# A nanobody against a Fic family protein

The surface covered by this nanobody lay across two helices of a Fic family protein and the loop at the start of its chain. It mixed aromatic and aliphatic side chains with several glutamates, a lysine and an arginine.

Target sequence: MIIPSEEEIIFINKKLGYNTINIGNIEFLTSKLRSMRLGEDEKRNIAKVAGNLWFSLVSLHPFSDGNKRTATEVVRYFLELNNYRLEMPSNGIIYISLKIANGDITLNNLIDIIHSKLVKVK

Starting nanobody: EVQLVESGGGLVRAGGSLRLSCAASLRGFTGPIKAMGWFRQDPGKEREFVAAIRWSDGSTSYPDSVKGRFTISKDNARNAVYLQMNNLKPEDTAVYYCAVLLFELSGSTEYDYWGQGTQVTVSS

The two are predicted to dock like this:
Amino acid sequence: MIIPSEEEIIFINKKLGYNTINIGNIEFLTSKLRSMRLGEDEKRNIAKVAGNLWFSLVSLHPFSDGNKRTATEVVRYFLELNNYRLEMPSNGIIYISLKIANGDITLNNLIDIIHSKLVKVK
Amino acid sequence: EVQLVESGGGLVRAGGSLRLSCAASLRGFTGPIKAMGWFRQDPGKEREFVAAIRWSDGSTSYPDSVKGRFTISKDNARNAVYLQMNNLKPEDTAVYYCAVLLFELSGSTEYDYWGQGTQVTVSS
Repeated sequence: MIIPSEEEIIFINKKLGYNTINIGNIEFLTSKLRSMRLGEDEKRNIAKVAGNLWFSLVSLHPFSDGNKRTATEVVRYFLELNNYRLEMPSNGIIYISLKIANGDITLNNLIDIIHSKLVKVK
Repeated sequence: EVQLVESGGGLVRAGGSLRLSCAASLRGFTGPIKAMGWFRQDPGKEREFVAAIRWSDGSTSYPDSVKGRFTISKDNARNAVYLQMNNLKPEDTAVYYCAVLLFELSGSTEYDYWGQGTQVTVSS
């Protein structure tokens, strides 16, 4: 499993035209991901990491703006690195990001939604 | 950290050939290269697109000013791109820059990292 680096997450936000305000939240997230205990089910493991990336980048607010957009681009990049894609329309992705931001979805529910929409690419 | 190093520039007579090389060091980058390209710039002018190659399928793109004379190629194992320049003209004189695209974000076509450039001078 290939996980995006802190530098890549920061660069994606910068390329979208935004700025980092709390690198410590990004470092915390990447440290958490590196220490995660994962099971034998690859698709479930991918969903867990993607869910943690999405949830944390929205909730921890590490950037001045564009946290929801950065989170979804980072998740898309992570899935691509691991030969998955999320079978979900753009308005569904925006809706879920809003639910995370409002505290209307749990991490576990997010992971279940991601898992149900993951498609292996080859 | 991503670094691009160009080489192969120099002085050549009109009608001659040069081969430029660019190697990418992708330390801190975990994903595949999306595309690499060559640009050129005269002092005081805007940077001009010269050639690009897409990593996924090897497709190439050139402006009319160089089409048929220049050929871009890649080496996946070395993360390198090459520009074979044939039938060189004085108007090809410029600093040539290598560029890499690592992240394709929606609505973005800008290259992510750039080399420092190599001088190509074509004498009459």

Residues are numbered sequentially along each chain, without an antibody numbering scheme. Every change was made in the nanobody, on the best design so far, called the template. All structures and outcomes here were computed predictions, not laboratory measurements.

1. The p.Thr30Asn variant, changed in CDR1, was predicted to bind more strongly than the starting design. Threonine had hydrogen-bonded to target Glu8 through both backbone and side chain. Asparagine kept those bonds, added one to the backbone of target Ile3, and packed against target Ile2, Glu8 and Leu81. Its longer reach probably helped, and this variant became the template.

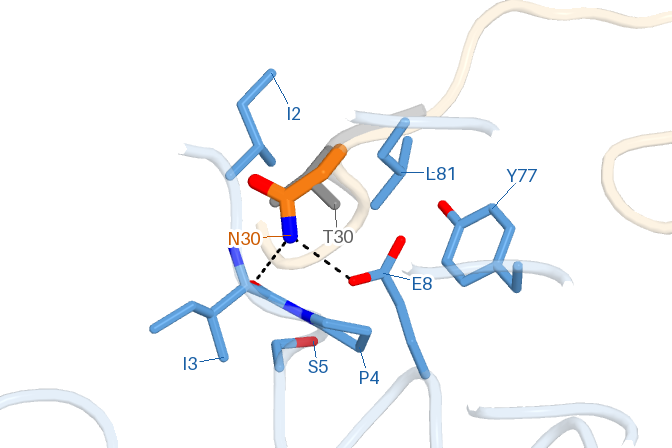
The p.Thr30Asn change near target Ile2, Ile3, Glu8 and Leu81, with the old side chain gray, the new one orange and target residues blue. Dashes in these pictures mark polar contacts in a single prediction; the discussion ignores those that don't recur across predictions.

2. The expected effect of p.Lys34Leu, in CDR1, on affinity was detrimental. Lysine had formed a salt bridge with target Glu80, whereas uncharged leucine found no lasting contact. Losing the charge pair was the likely cost, and Lys34 stayed.

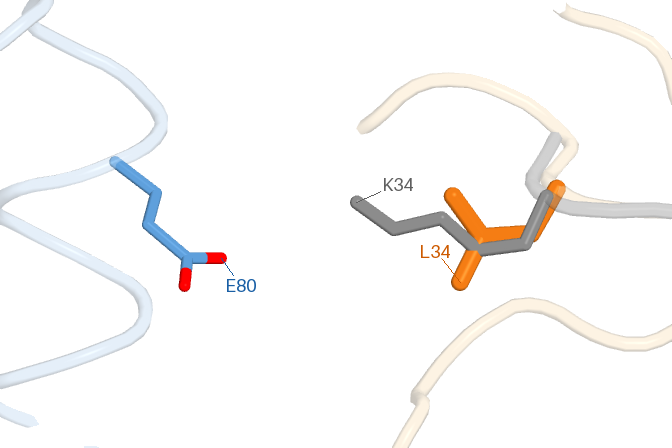
The p.Lys34Leu change beside target Glu80.

3. With p.Phe103Tyr, in CDR3, the nanobody was modelled to be as good a binder as the template. Both rings packed against target Phe11 and Tyr77. Tyrosine gained hydrogen bonds to target Glu73 but gave up packing on target Glu8 and Ile12. The trade apparently balanced, and the template was unchanged.

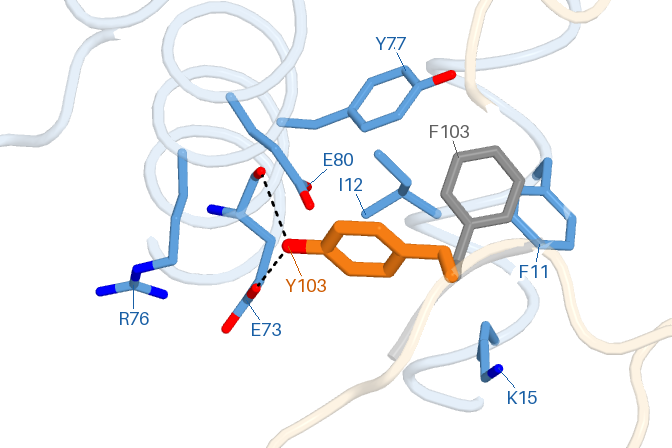
The p.Phe103Tyr change among target Phe11, Ile12, Glu73 and Tyr77.

4. Under p.Ser106Pro, in CDR3, the predicted interface became neither stronger nor weaker. Serine's hydrogen bond to target Glu73 gave way to packing on that residue and a backbone hydrogen bond to target Arg69. The hydroxyl seemed replaceable, but the change was not adopted.

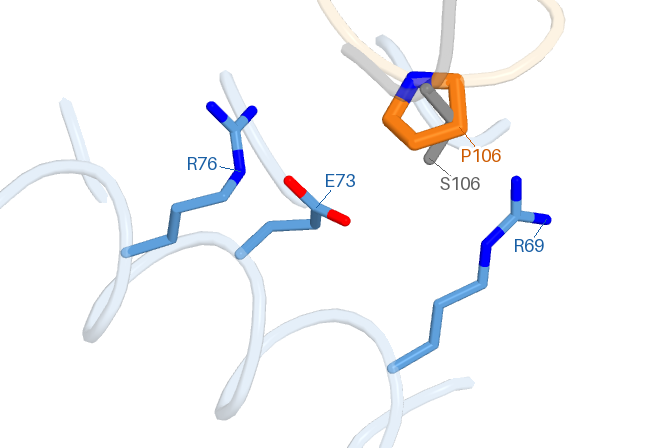
The p.Ser106Pro change near target Arg69 and Glu73.

5. The variant combining p.Gly31Asn in CDR1 with p.Glu104Tyr in CDR3 had weaker predicted binding than the template. Position 31 lost its backbone hydrogen bond to target Tyr77, and nanobody Glu110 lost its own to target Lys15. Tyr104 made one to target Arg76, where glutamate had no stable contact in this template. Glycine may have allowed a loop shape that asparagine disturbed, but the changes could not be separated. Both were dropped.

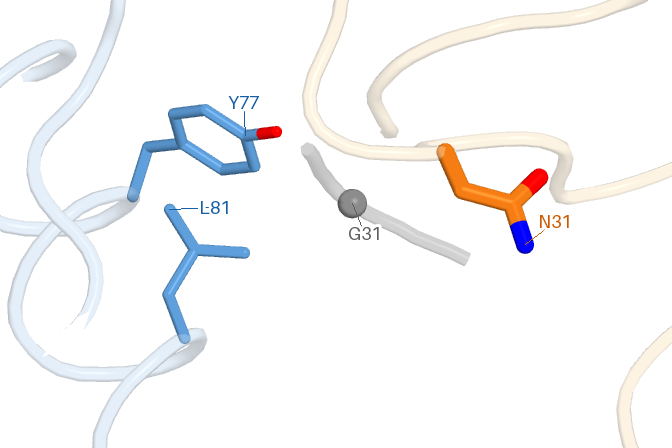
The p.Gly31Asn change near target Tyr77 and Leu81.

6. The expected effect of p.Phe29Glu in CDR1 with p.Leu101Ile in CDR3 was severely detrimental to affinity. Phe29 had rested against target Glu7 and Glu8, while Leu101 only grazed target Lys15. The variant could not be placed reliably on the target. Swapping a ring for an acid beside other acids was a plausible cause, though isoleucine may have contributed. Neither was kept.

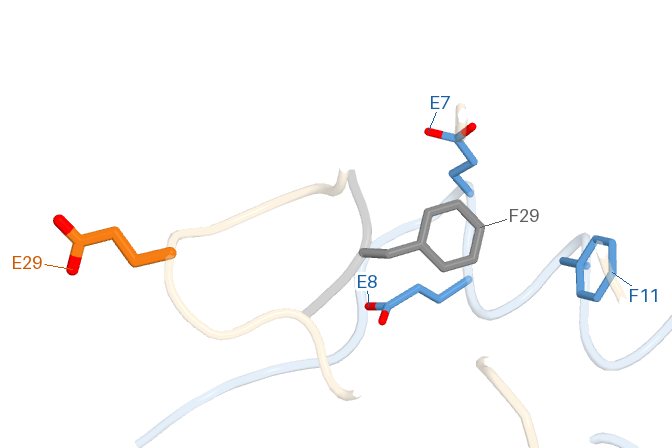
The p.Phe29Glu change, laid onto the earlier design's pose, near target Glu7, Glu8 and Phe11.

7. The p.Tyr113Val variant, changed in CDR3, was predicted to bind as well as the template. Tyrosine had packed against target Phe11, and the smaller valine made no consistent contact. That packing appeared dispensable, although the template retained Tyr113.

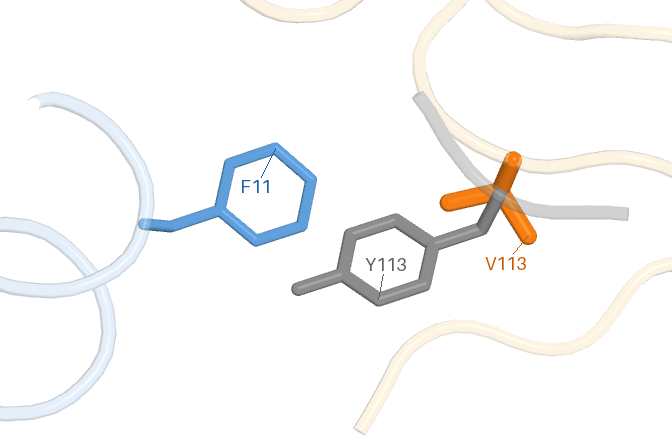
The p.Tyr113Val change beside target Phe11.

8. Under p.Ser108Thr, in CDR3, the modelled interface held about the same strength. With its extra methyl group, threonine packed against target Lys15, which serine had only brushed. Nanobody Ser106 also gained a backbone hydrogen bond to target Arg69. These additions brought no evident benefit, and the template stood.

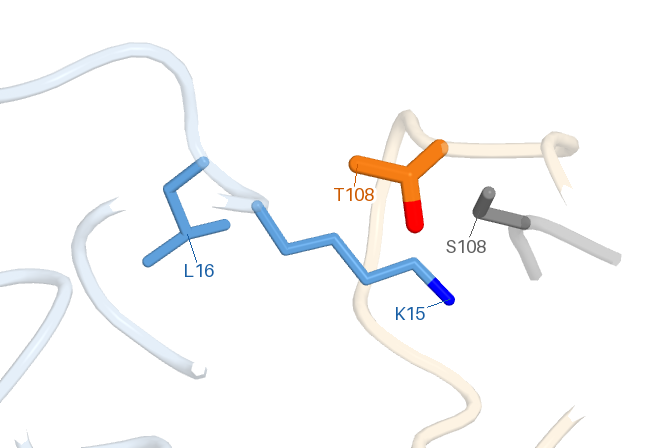
The p.Ser108Thr change near target Lys15 and Leu16.

9. For p.Gly28Arg in CDR1 together with p.Glu104Val in CDR3, predicted binding was on par with the template. Arginine kept glycine's backbone hydrogen bond to target Ser5, and neither residue at 104 held a persistent contact. Both side chains seemed to matter little, and neither change was carried forward.

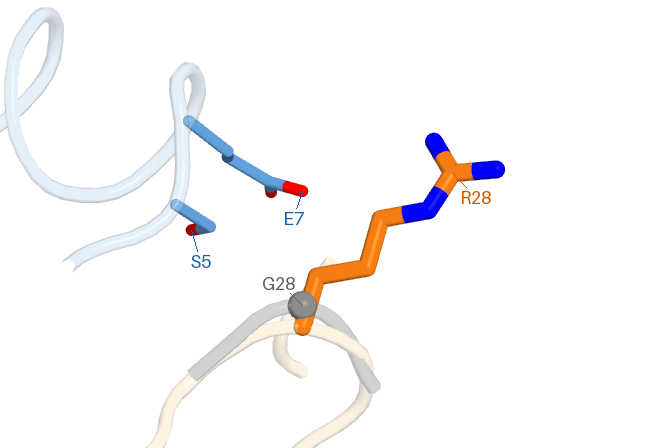
The p.Gly28Arg change near target Ser5 and Glu7.

10. The computed effect of p.Phe29Asp on affinity was strongly detrimental. No dependable binding pose emerged, this time from a single change. Aspartate removed the ring that had lain against target Glu7 and Glu8 and brought a like charge near them, either of which could have hurt. Phe29 remained.

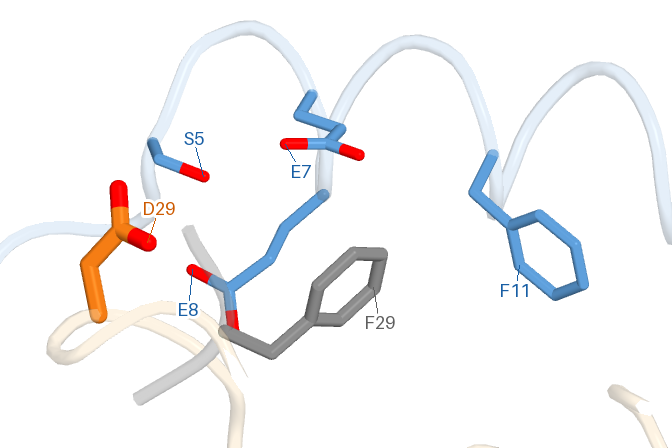
The p.Phe29Asp change, laid onto the earlier design's pose, near target Glu7, Glu8 and Phe11.

11. Carrying p.Pro32Arg in CDR1 and p.Ser106Pro in CDR3, the nanobody was predicted to be a better binder than the template. Neither residue at 32 touched the target consistently, and Pro106 replaced a hydrogen bond to target Glu73 with packing. Proline alone had been neutral, which pointed to arginine or the combination, but the contacts did not explain the gain. Both changes entered the template.

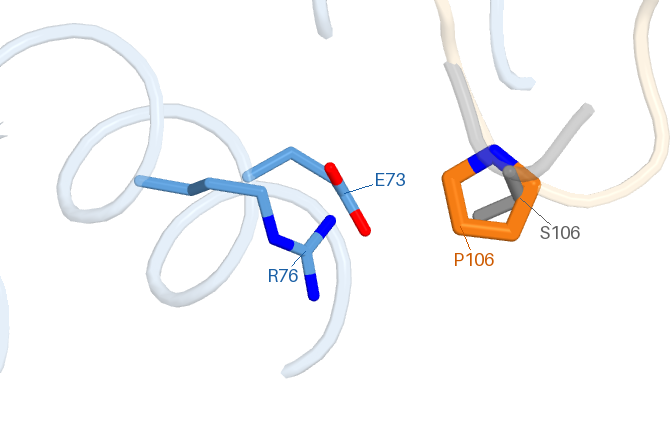
The p.Ser106Pro change near target Glu73 and Arg76.

12. Under the reversion p.Asn30Thr, the predicted interface became weaker. Threonine still bonded to and packed against target Glu8, but no longer reached target Ile2 or Leu81. This again suggested that asparagine's wider reach was useful, and Asn30 stayed.

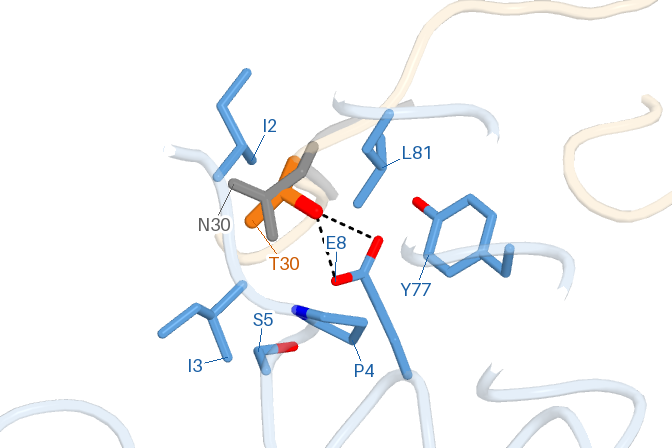
The p.Asn30Thr change near target Ile2, Glu8 and Leu81.

13. The variant with p.Asn30Gly in CDR1 and p.Asp112Phe in CDR3 had far weaker predicted binding. Its position on the target was uncertain. Glycine removed the side chain contacting target Ile2, Glu8 and Leu81, while phenylalanine could not replace aspartate's salt bridge with target Lys15. Either loss might have been responsible, and both changes were discarded.

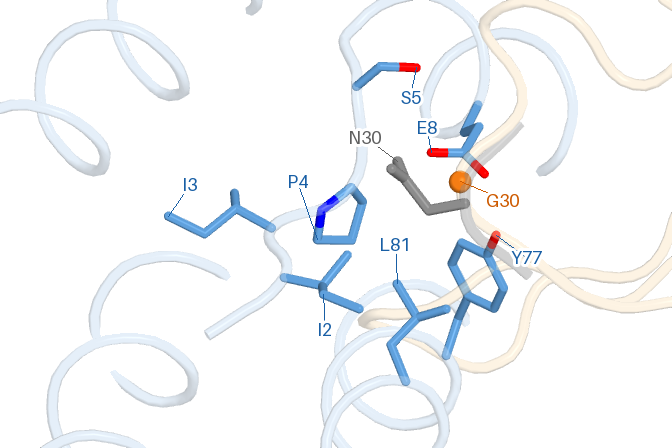
The p.Asn30Gly change, laid onto the earlier design's pose, near target Ile2, Glu8 and Leu81.

14. The expected effect of p.Phe103Tyr with p.Leu105Ala, both in CDR3, was a large loss of affinity. Tyrosine again hydrogen-bonded to target Glu73, and nanobody Phe29 gained packing on target Phe11. However, leucine had covered target Ile12, Lys15, Leu16 and Glu73, whereas alanine reached only Lys15. With tyrosine neutral earlier, the lost hydrophobic bulk was the likelier cause. The template was retained.

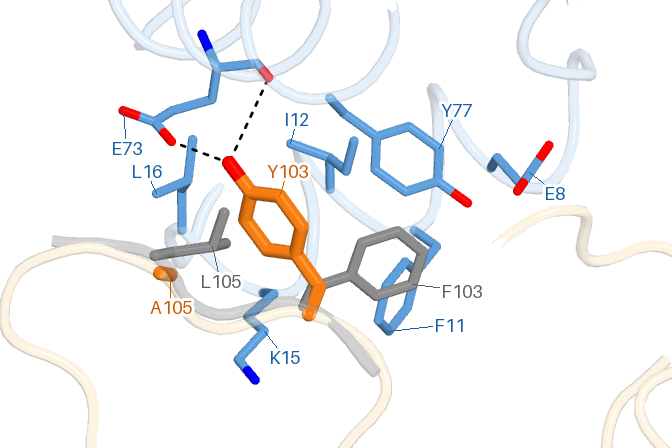
The p.Phe103Tyr and p.Leu105Ala changes near target Phe11, Ile12, Lys15, Leu16 and Glu73.

15. The p.Asp112Ser variant was modelled to be a much worse binder than the template. Serine still packed on target Phe11 but lost the salt bridge and packing with target Lys15, and nanobody Phe103 and Glu110 lost their backbone hydrogen bonds to that lysine. A new salt bridge from Glu110 and a backbone bond from nanobody Tyr111 to Lys15 did not compensate. Aspartate probably held the lysine in place for its neighbors, and it was kept.

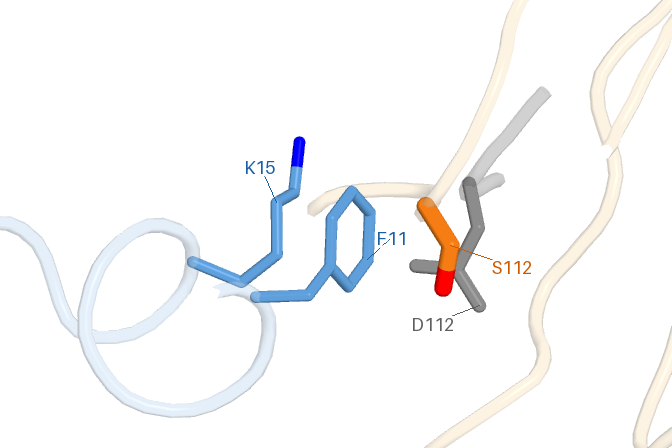
The p.Asp112Ser change beside target Phe11 and Lys15.

16. Under p.Phe103Tyr alone, now on the template carrying Arg32 and Pro106, the predicted interface became stronger. Tyrosine again gave up target Glu8 and Ile12, but packed on Glu73 and hydrogen-bonded to both Glu73 and Arg76. In the nanobody's CDR1, Phe29 gained packing on target Glu7 and Phe11, and Gly31 gained a backbone bond to Glu8, while Asn30 lost its side-chain contacts with Ile2 and Glu8. The hydroxyl's value apparently depended on the surrounding loops. This variant became the template, and it further implicated alanine in variant 14.

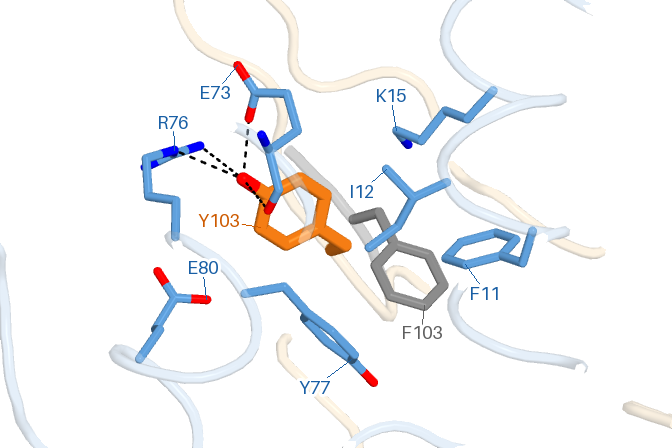
The p.Phe103Tyr change among target Phe11, Glu73, Arg76 and Tyr77.

17. With p.Arg32Gln in CDR1 and p.Leu101Gln in CDR3, predicted binding was far weaker. In this template, Arg32 packed against target Leu81 and hydrogen-bonded to its backbone, while Leu101 scarcely met target Lys15. Neither glutamine held a contact, and nanobody Leu102 left target Phe11. Asn30 regained target Ile2 and Glu8 but lost its bond to Ile3, and Gly31 lost its bond to Glu8. Either change could have unsettled the loops, and neither was adopted.

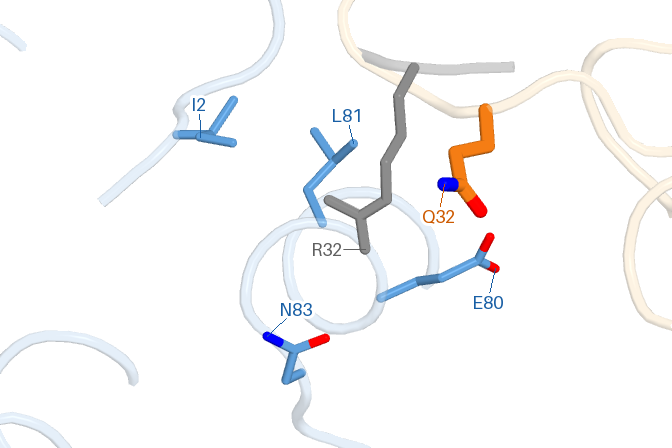
The p.Arg32Gln change near target Glu80, Leu81 and Asn83.

18. The expected effect of p.Phe29Gly on affinity was severely detrimental. The ring had packed against target Glu7, Glu8 and Phe11, and without it no reliable pose was found. Since glycine adds no charge, the missing ring best fitted all the losses at this position. The template was unchanged.

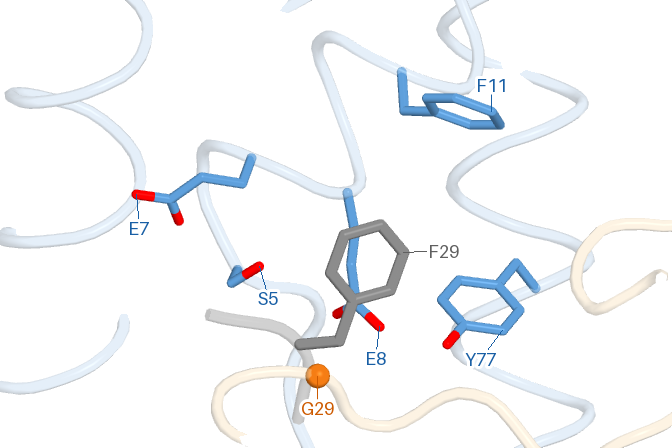
The p.Phe29Gly change near target Glu7, Glu8 and Phe11.

The best design overall was variant 16, carrying p.Thr30Asn, p.Pro32Arg, p.Phe103Tyr and p.Ser106Pro. It was predicted to bind far better than the starting nanobody, with a confidently modelled interface.

Final nanobody: EVQLVESGGGLVRAGGSLRLSCAASLRGFNGRIKAMGWFRQDPGKEREFVAAIRWSDGSTSYPDSVKGRFTISKDNARNAVYLQMNNLKPEDTAVYYCAVLLYELPGSTEYDYWGQGTQVTVSS

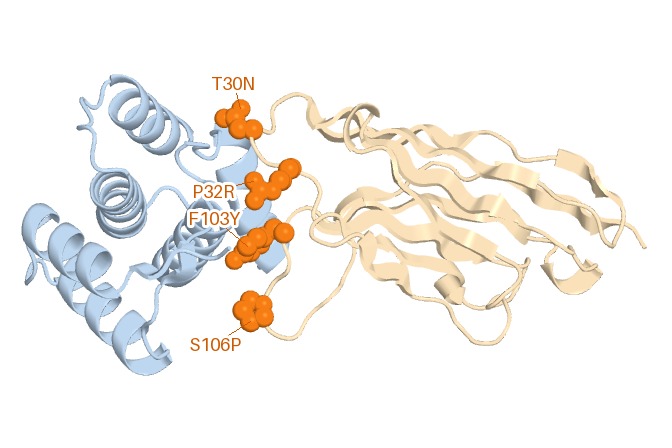
The final complex, with the target pale blue, the nanobody pale orange and side chains that differ from the start as orange spheres.

Against this target, the predictions favored nonpolar packing flanked by matched charges. In CDR1, that meant a ring at 29 against target Glu7, Glu8 and Phe11, asparagine at 30 by the target's opening loop, and lysine at 34 for target Glu80. Glycine at 31 and arginine at 32 were also favored, though only on evidence from paired changes.

In CDR3, the predictions favored an aromatic at 103 against target Phe11 and Tyr77, with tyrosine preferred once Arg32 and Pro106 were present. They also favored a bulky hydrophobic residue at 105 over target Leu16 and aspartate at 112 for target Lys15. Nanobody positions 28, 104, 106, 108 and 113 appeared more tolerant. The changes to avoid were acids or glycine at 29, shrinking Leu105, and removing the charge at 34 or 112.